The target, an OmpR/PhoB-type domain-containing protein from the Alteromonas/Salinimonas group, has the sequence: MSMHPTSLKYDHTTRTVSNGQGASRVLSPQCAHLLELFLTQENHIVTRKQMREVIWRHNIVSEDMINHLICRLRKELKTLPGETCWQIEAIPKVGYRMLLTEQEKHDIKYWLHRCGSWFSGSE

The starting binder, a 116-residue nanobody, has the sequence: EVQLVESGGGLVQPGRSLTLSCAASGFDIRFYVMGWYRQAPGKQRELVAAISYSMTNYADSVKGRFTISRDNAKNSIYLQMNSLRPEDTALYYCAAFSLYSDSEYWGQGTQVTVSS

The two are predicted to dock like this:
């Protein structure tokens, strides 16, 4: 249904992505590590240096290896059916940024406001 | 197995300080909004402070006196409570709310009592 937006969900304990519409996929270990690196960085920006240090844990990693891993993550995420709720874009001279379409759940200020309002018994 | 274990509560005099700690196990706090909530006798539970990878938030009643912090290496959060007042007396809970799933976890709480 085009009027019901989807969101990307991730369970790091099972390395499983889902779109909230009943479909899910367990990511390969390396793709899960890359996704986790995106999700734990401010603004979901990951540098090539961070990828080398965190995923491979050494500096002997070619640009092609980095690009192939990004490509594999895109392919694994694309196996989720329905509207695409994510994008991974290259940022020249920096690395990559992951964009998620459901902004509200990833906005800590919005979420904390919703929780605080609920507990206080107002609206 | 998921656990949130609070510590550092106790009885203190007004004007003094306490530091609460919350150690998480079974999940990685980097993927969660971590927070401190409190419930005083006869009142509803309220948010005290929260922290994520990008921001902090505080209840108005504690701004300037309390500071939340996190240590990813120890998978722990802390609440530094300064200039304590009798109205800060409550059971303080550690909580975790997932940014990317529907998971929600709560500790059992640690008592803070501010009294002469």
């Amino acid at each position: 249904m085009s009027m019901h937006p989807t969101s990307l969900k991730y369970d790091h304990t099972t390395r499983t992505v889902s779109n909230g519409q009943g479909a899910s996929r367990v990511l390969s270990p390396q793709c899960a590590h890359l996704l986790e690196l995106f999700l734990t960085q401010e603004n979901h920006i990951v540098t090539r240096k961070q990828m080398r240090e965190v995923i491979w844990r050494h500096n002997i990693v070619s640009e092609d290896m980095i690009n192939h891993l990004i490509c594999r993550l895109r392919k694994e995420l694309k196996t989720l059916p329905g509207e695409t709720c994510w994008q991974i874009e290259a940022i020249p001279k920096v690395g990559y940024r992951m964009l998620l379409t459901e902004q509200e759940k990833h906005d800590i200020k919005y979420w904390l406001h919703r929780c605080g309002s609920w507990f206080s018994g107002s609206e | 197995e998921v656990q949130l274990v609070e510590s550092g509560g106790g009885l203190v005099q007004p004007g003094r300080s306490l530091t609460l700690s919350c150690a998480a196990s079974g999940f990685d706090i980097r993927f969660y909004v971590m927070g401190w909530y409190r419930q005083a006798p006869g009142k509803q539970r309220e948010l005290v402070a929260a922290i994520s990878y990008s921001m902090t938030n505080y209840a108005d009643s504690v701004k300037g006196r309390f500071t939340i912090s996190r240590d990813n290496a120890k998978n722990s959060i802390y609440l530094q409570m300064n200039s304590l007042r009798p109205e800060d007396t409550a059971l303080y809970y550690c909580a975790a709310f997932s940014l990317y799933s529907d998971s929600e976890y709560w500790g059992q709480g640690t008592q803070v009592t501010v009294s002469s």

In the starting complex, the binder's CDR1 lies against target His12 and the helix bearing Glu36, Leu39 and Thr40. CDR2 spans the target loop around Glu42 and the helix bearing Ile108 and Trp111, while CDR3 reaches the target strand at Lys9 and Tyr10. Every structure and binding outcome here comes from computation, not measurement. Numbering is sequential along each chain, with no antibody scheme. Each candidate is built on and compared with the current lead, initially the starting binder.

## Candidate 1: F31L

Binder Phe31, in CDR1, rests against target His12, Glu36, Leu39 and Thr40. Applied to the current lead, F31L is predicted to disfavor binding. No reliable pose emerges, but the smaller leucine may cover this patch less fully in the starting binder.

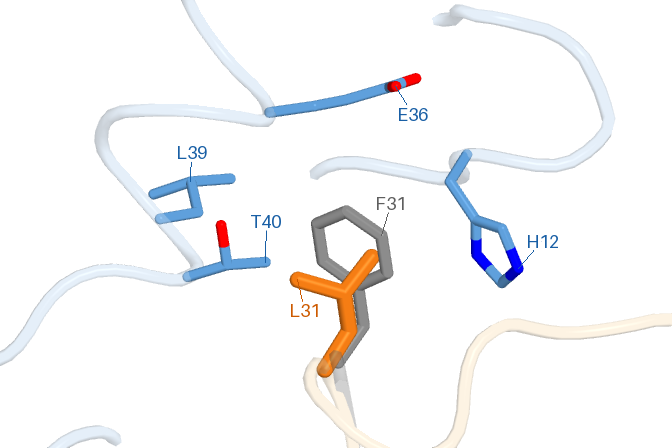
F31L laid onto the lead's pose, with the old side chain gray, the new one orange, and target His12, Glu36, Leu39 and Thr40 blue. These views use one predicted model apiece and draw its polar contacts as dashes; the discussion ignores those that don't recur across predictions.

## Candidate 2: V33W+S101H

Binder Val33, in CDR1, contacts target Ile108 and Trp111, while CDR3 Ser101 grazes target Tyr10. Should the binder carry V33W+S101H, its predicted affinity falls sharply. The complex cannot be modelled with confidence. Both substitutions add bulk, so crowding is plausible at either position.

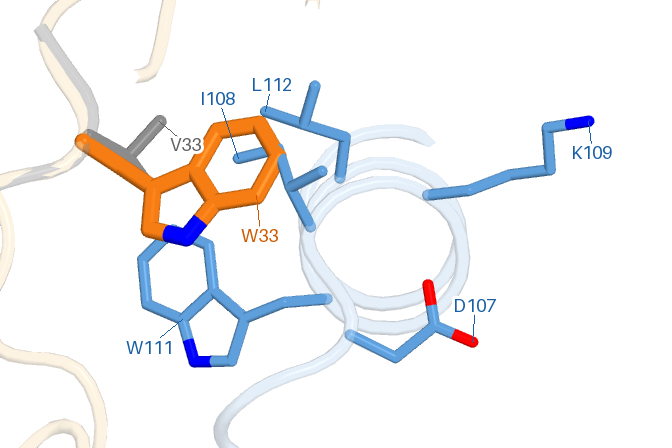
V33W laid onto the lead's pose, beside target Ile108, Trp111 and Leu112.

## Candidate 3: L99R

Binder Leu99, in CDR3, only brushes target Lys105 and His106. Provided L99R is present, the binder's hold is expected to loosen. The pose is uncertain, although a positive charge near target Lys105 could be unfavorable.

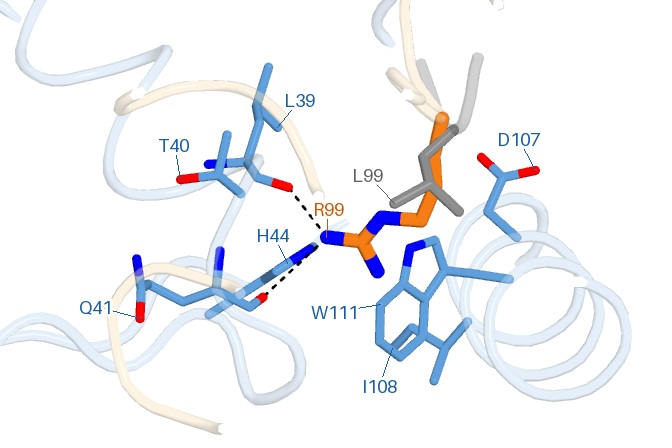
L99R with target residues including His44, Asp107, Ile108 and Trp111.

## Candidate 4: F31M+F97L

Binder Phe31 covers the patch around target His12 and Leu39, and CDR3 Phe97 leans on target Trp111. In the current lead, F31M+F97L disfavors binding in the prediction. No dependable structure results, and the effects of replacing the two aromatic rings cannot be separated.

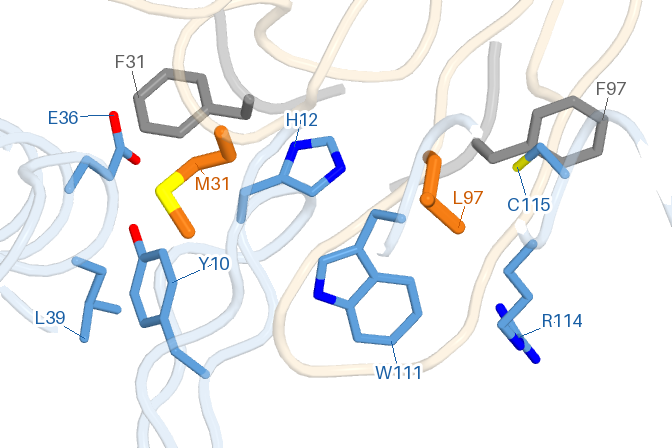
F31M+F97L with target residues including His12, Leu39 and Trp111.

## Candidate 5: R30S+Y53I

Binder Arg30, in CDR1, touches target Thr40. CDR2 Tyr53 lies along target Gln41 and Glu42 and hydrogen-bonds to His44. Should the binder carry R30S+Y53I, its computed affinity drops steeply. Its placement is unresolved. Isoleucine lacks tyrosine's ring and hydroxyl, and serine lacks arginine's reach, so either loss may matter.

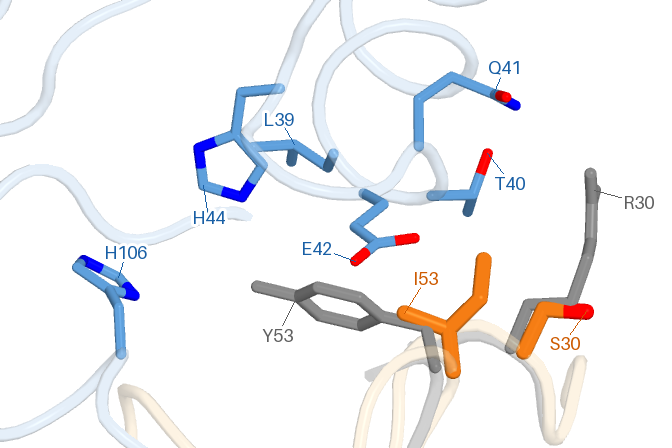
R30S+Y53I laid onto the lead's pose, near target Thr40, Gln41, Glu42 and His44.

## Candidate 6: S54Y

Binder Ser54, in CDR2, has no persistent contact with the target. With S54Y present, the modelled hold loosens. There is no trustworthy pose, and the starting contacts do not explain the decline.

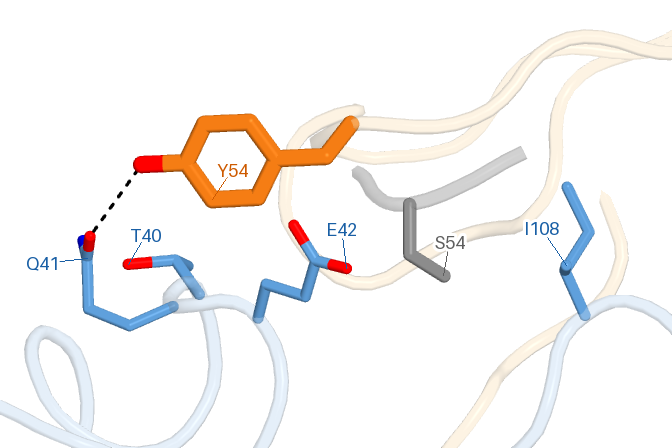
S54Y with target Thr40, Gln41, Glu42 and Ile108.

## Candidate 7: N57D

Binder Asn57, in CDR2, sits against target Leu112. Applied to the current lead, N57D is computed to disfavor binding. The new contacts are uncertain. Because aspartate is nearly the same shape as asparagine, the likely cost is a charge beside a hydrophobic helix face.

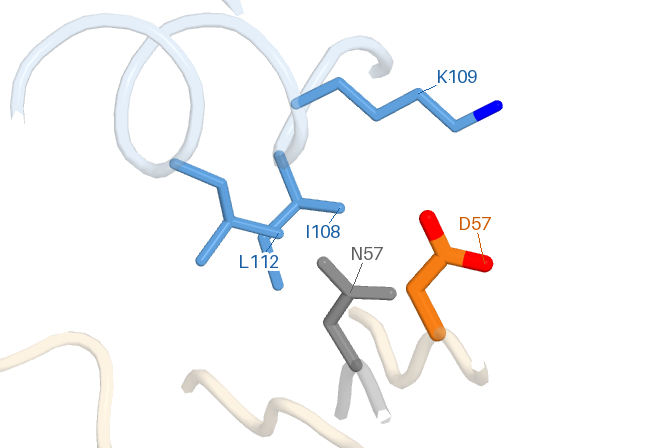
N57D with target Ile108, Lys109 and Leu112.

## Candidate 8: S54T

S54T adds a methyl group to binder Ser54, which lacks a steady target partner. Should the binder carry it, the expected affinity falls. No clear pose is obtained. Taken with S54Y, the result suggests that this part of CDR2 has little room for a larger side chain.

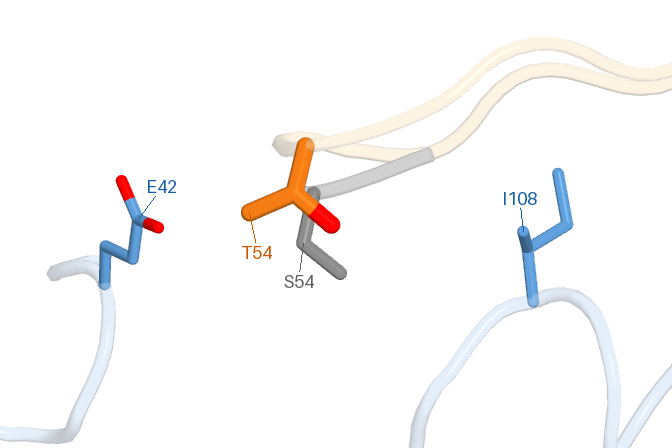
S54T with target Glu42 and Ile108.

## Candidate 9: N57V+F97N

Binder Asn57 and Phe97 meet neighboring residues of a target helix, Leu112 and Trp111 respectively. Provided N57V+F97N is present, the predicted hold loosens greatly. The binding geometry is unsettled. Packing along this helix may suffer, but neither substitution is tested alone.

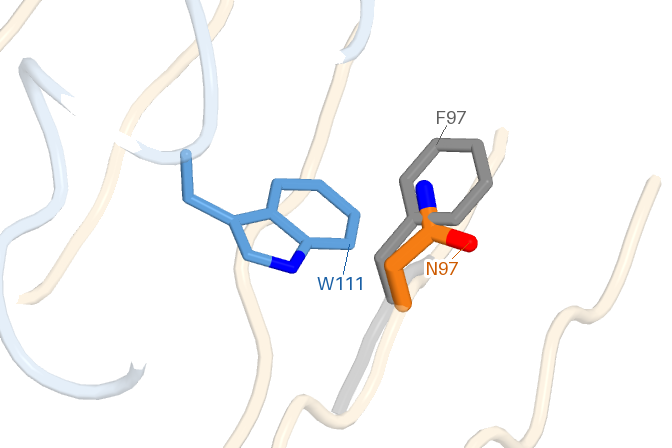
F97N laid onto the lead's pose, beside target Trp111.

## Candidate 10: D102R

Binder Asp102, in CDR3, forms a salt bridge with target Lys9. Introduced into the current lead, D102R is predicted to disfavor binding strongly. The variant cannot be placed reliably, but charge reversal probably turns an attraction to that lysine into a repulsion.

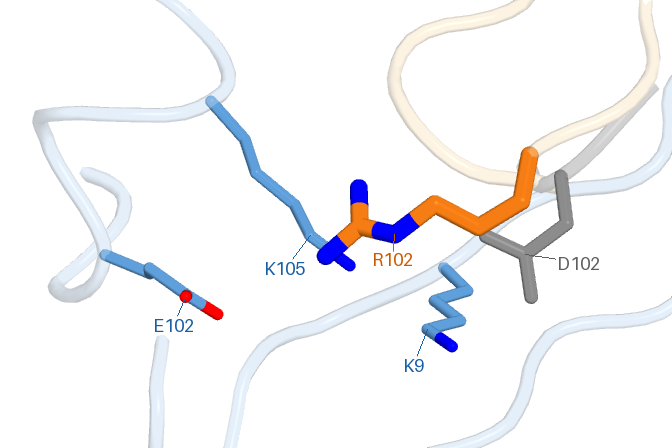
D102R laid onto the lead's pose, with target Lys9, Glu102 and Lys105.

## Candidate 11: D28T+F97E

Binder Asp28, in CDR1, makes a backbone hydrogen bond to target His12, and binder Phe97 contacts target Trp111. If the binder carries D28T+F97E, its modelled affinity falls far. No credible pose shows whether the cause lies in an altered CDR1 loop, in the fit of glutamate beside target Trp111, or in both.

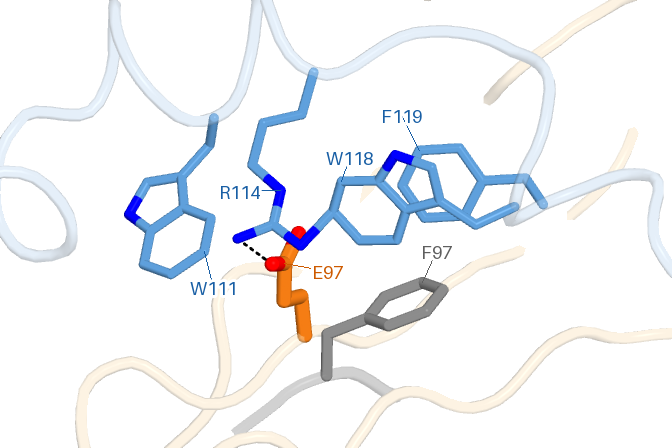
F97E with target Trp111, Arg114, Trp118 and Phe119.

## Candidate 12: S54G+Y100L

Binder Ser54 has no stable partner, whereas CDR3 Tyr100 nestles among target Tyr10, Leu39 and His106. This tyrosine also pairs backbone to backbone with target Tyr10 and hydrogen-bonds to His44 and the Leu39 backbone. With S54G+Y100L present, the hold is expected to loosen markedly. The pose is indeterminate. Leucine cannot supply the hydroxyl's bonds, which is a plausible cause, though flexibility from glycine may contribute.

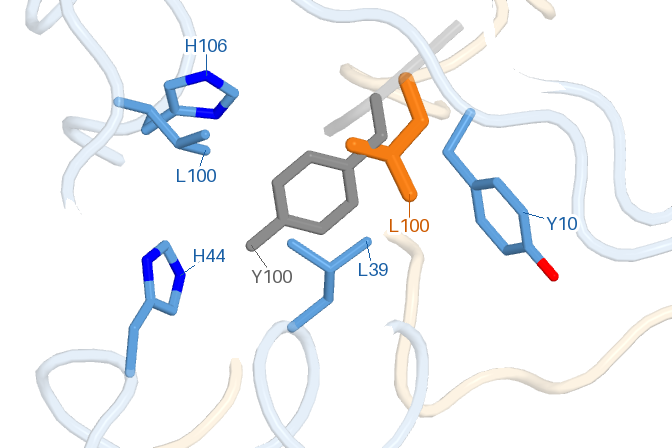
Y100L laid onto the lead's pose, among target Tyr10, Leu39, His44, Leu100 and His106.

## Candidate 13: S52I

Binder Ser52, in CDR2, makes only glancing contact with target Ile108. Applied to the current lead, still the starting binder, S52I is predicted to favor binding strongly. Ile52 fits against target His106 and Ile108, and binder Ser54 gains a hydrogen bond to target Glu42. The branched hydrophobic side chain probably fills space that serine leaves open, and may steady the loop. This candidate becomes the current lead.

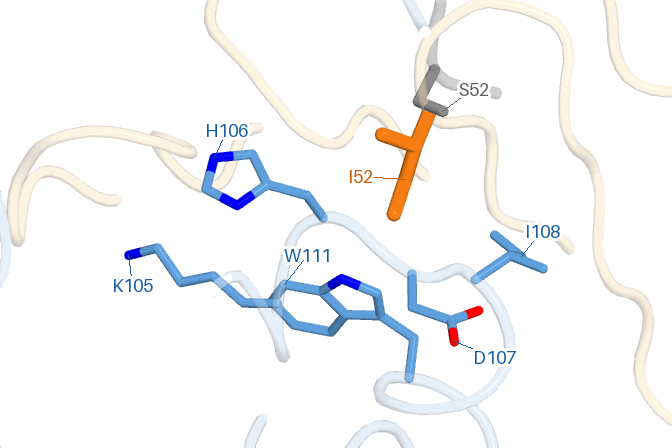
S52I with target residues including His106, Ile108 and Trp111.

## Candidate 14: F31L

In the lead containing Ile52, binder Phe31 still contacts target His12, Glu36, Leu39 and Thr40. Should this binder carry F31L, its predicted affinity holds about steady. Leu31 keeps all of those partners except Glu36. Elsewhere, binder Ser101 gains contact with target Asp11, binder Tyr100 loses its bond to the target Leu39 backbone, and binder Trp106 leaves target Phe119. The contrast with candidate 1 suggests that a better-anchored CDR2 makes the ring less important. The substitution is not carried forward.

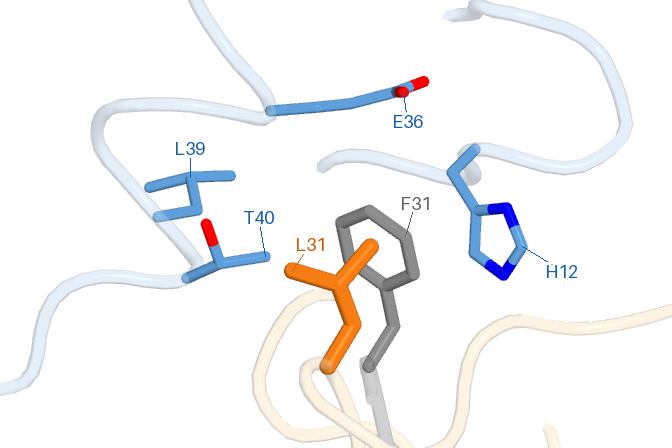
F31L with target His12, Glu36, Leu39 and Thr40.

## Candidate 15: S98G

Binder Ser98, in CDR3, hydrogen-bonds through its backbone to target Lys105. Provided S98G is present, the computed hold tightens. Gly98 retains the bond, which needs no side chain, and binder Phe31 gains contact with target Tyr10. The local contacts do not explain the gain, though glycine may let the loop adopt a less strained shape. S98G joins S52I in the current lead.

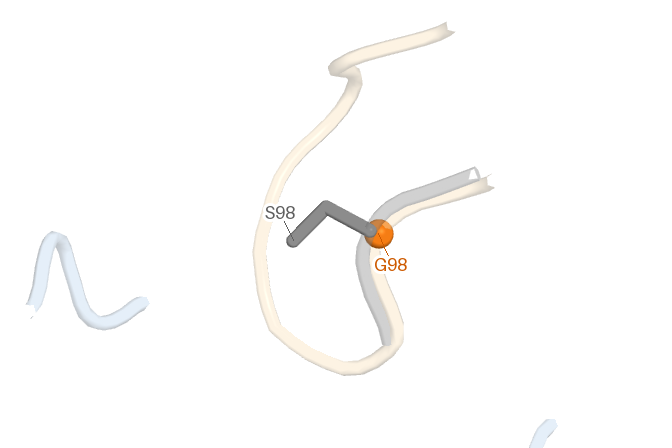
S98G, with no target residue close enough to be drawn.

## Candidate 16: M55R+F97D

Binder Met55, in CDR2, lies against target Ile108, and binder Phe97 against target Trp111. Added to the current lead, M55R+F97D is predicted to favor binding. Both new residues keep those contacts and add salt bridges, Arg55 with target Glu42 and Asp97 with target Lys105. Binder Leu47 and Ala50 also close in on target Trp111. In exchange, binder Tyr53 loses its bond to target His44, and binder Tyr100 loses its packing against target Tyr10 and its bond to the Leu39 backbone.

Charge pairing probably outweighs these losses, but neither substitution can be credited alone. Leucine, asparagine and glutamate at binder position 97 all appear in poorer candidates, yet with different accompanying substitutions and an earlier lead, so those results do not establish a need for phenylalanine. Both substitutions pass into the current lead.

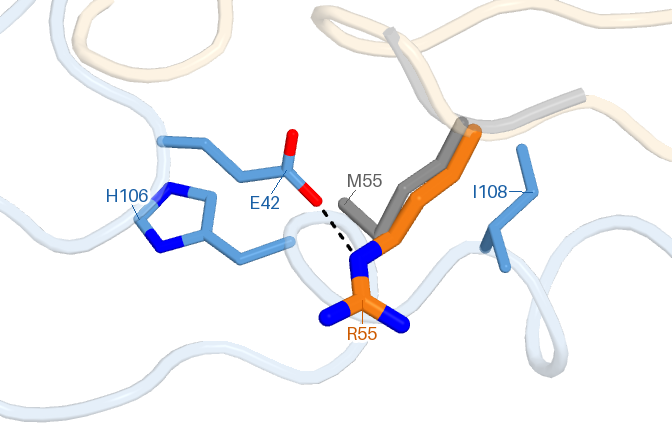
M55R with target Glu42, His106 and Ile108.

## Candidate 17: F31H+V33W

Binder Phe31 contacts target His12, Glu36, Leu39 and Thr40, while binder Val33 now touches only target Trp111. Should the binder carry F31H+V33W, its predicted affinity falls sharply. His31 loses target Leu39, and Trp33 spreads across target Lys105, Asp107, Ile108 and Trp111. Binder Asp97 and Glu104 gain salt bridges with target Arg114, but binder Asp28 and Tyr32 no longer pack against target His12, and binder Ala50 parts from Trp111.

The bulky tryptophan may displace CDR1, so that new contacts come at the expense of better-fitting ones. That would agree with candidate 2, although V33W is never isolated. The lead is unchanged.

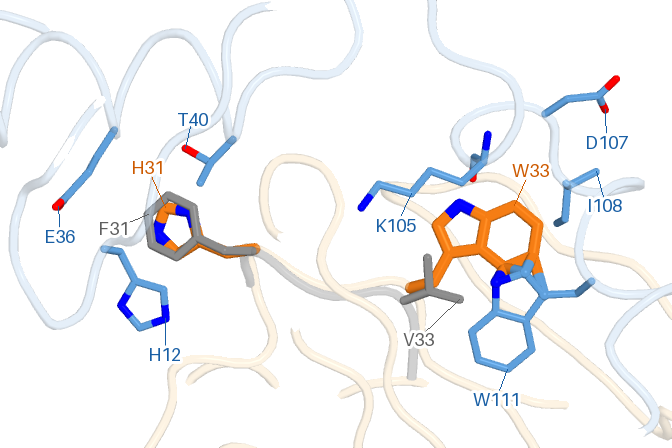
F31H+V33W with target residues including His12, Thr40, Lys105, Ile108 and Trp111.

## Final design and target preferences

The best design is candidate 16, which carries S52I+M55R+F97D+S98G and is predicted to bind far better than the start, with a confidently modelled interface.

Its sequence is: EVQLVESGGGLVQPGRSLTLSCAASGFDIRFYVMGWYRQAPGKQRELVAAIIYSRTNYADSVKGRFTISRDNAKNSIYLQMNSLRPEDTALYYCAADGLYSDSEYWGQGTQVTVSS

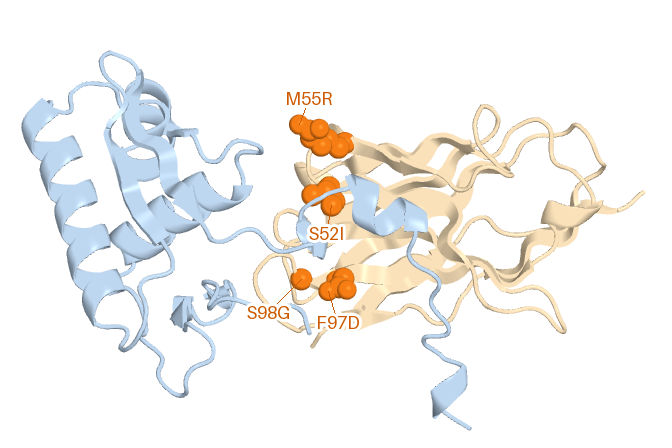
The whole final complex, with the target pale blue, the binder pale orange, and side chains that differ from the start as orange spheres.

The predictions favor a hydrophobic surface against target Ile108 and Trp111. Isoleucine at binder position 52 has the clearest support, and binder Val33, Leu47 and Ala50 complete the patch. Framework Tyr37 and Trp106 add aromatic contacts with the target loop bearing Trp118 and Phe119. Binder position 31 suits phenylalanine against target His12 and Leu39, with leucine tolerated once Ile52 is present.

Around these patches, the predictions favor complementary charges: binder Asp102 opposite target Lys9 and, supported only as a pair, binder Arg55 and Asp97 opposite target Glu42 and Lys105. They also favor small residues within the binder's loops, glycine at 98 and serine at 54, and neutral asparagine at 57. Binder Tyr53 and Tyr100 combine packing with hydrogen bonds and appear worth keeping, though each is replaced only alongside another substitution.

The predictions disfavor arginine at binder positions 99 and 102, aspartate at 57, larger side chains at 54 and, less certainly, tryptophan at 33.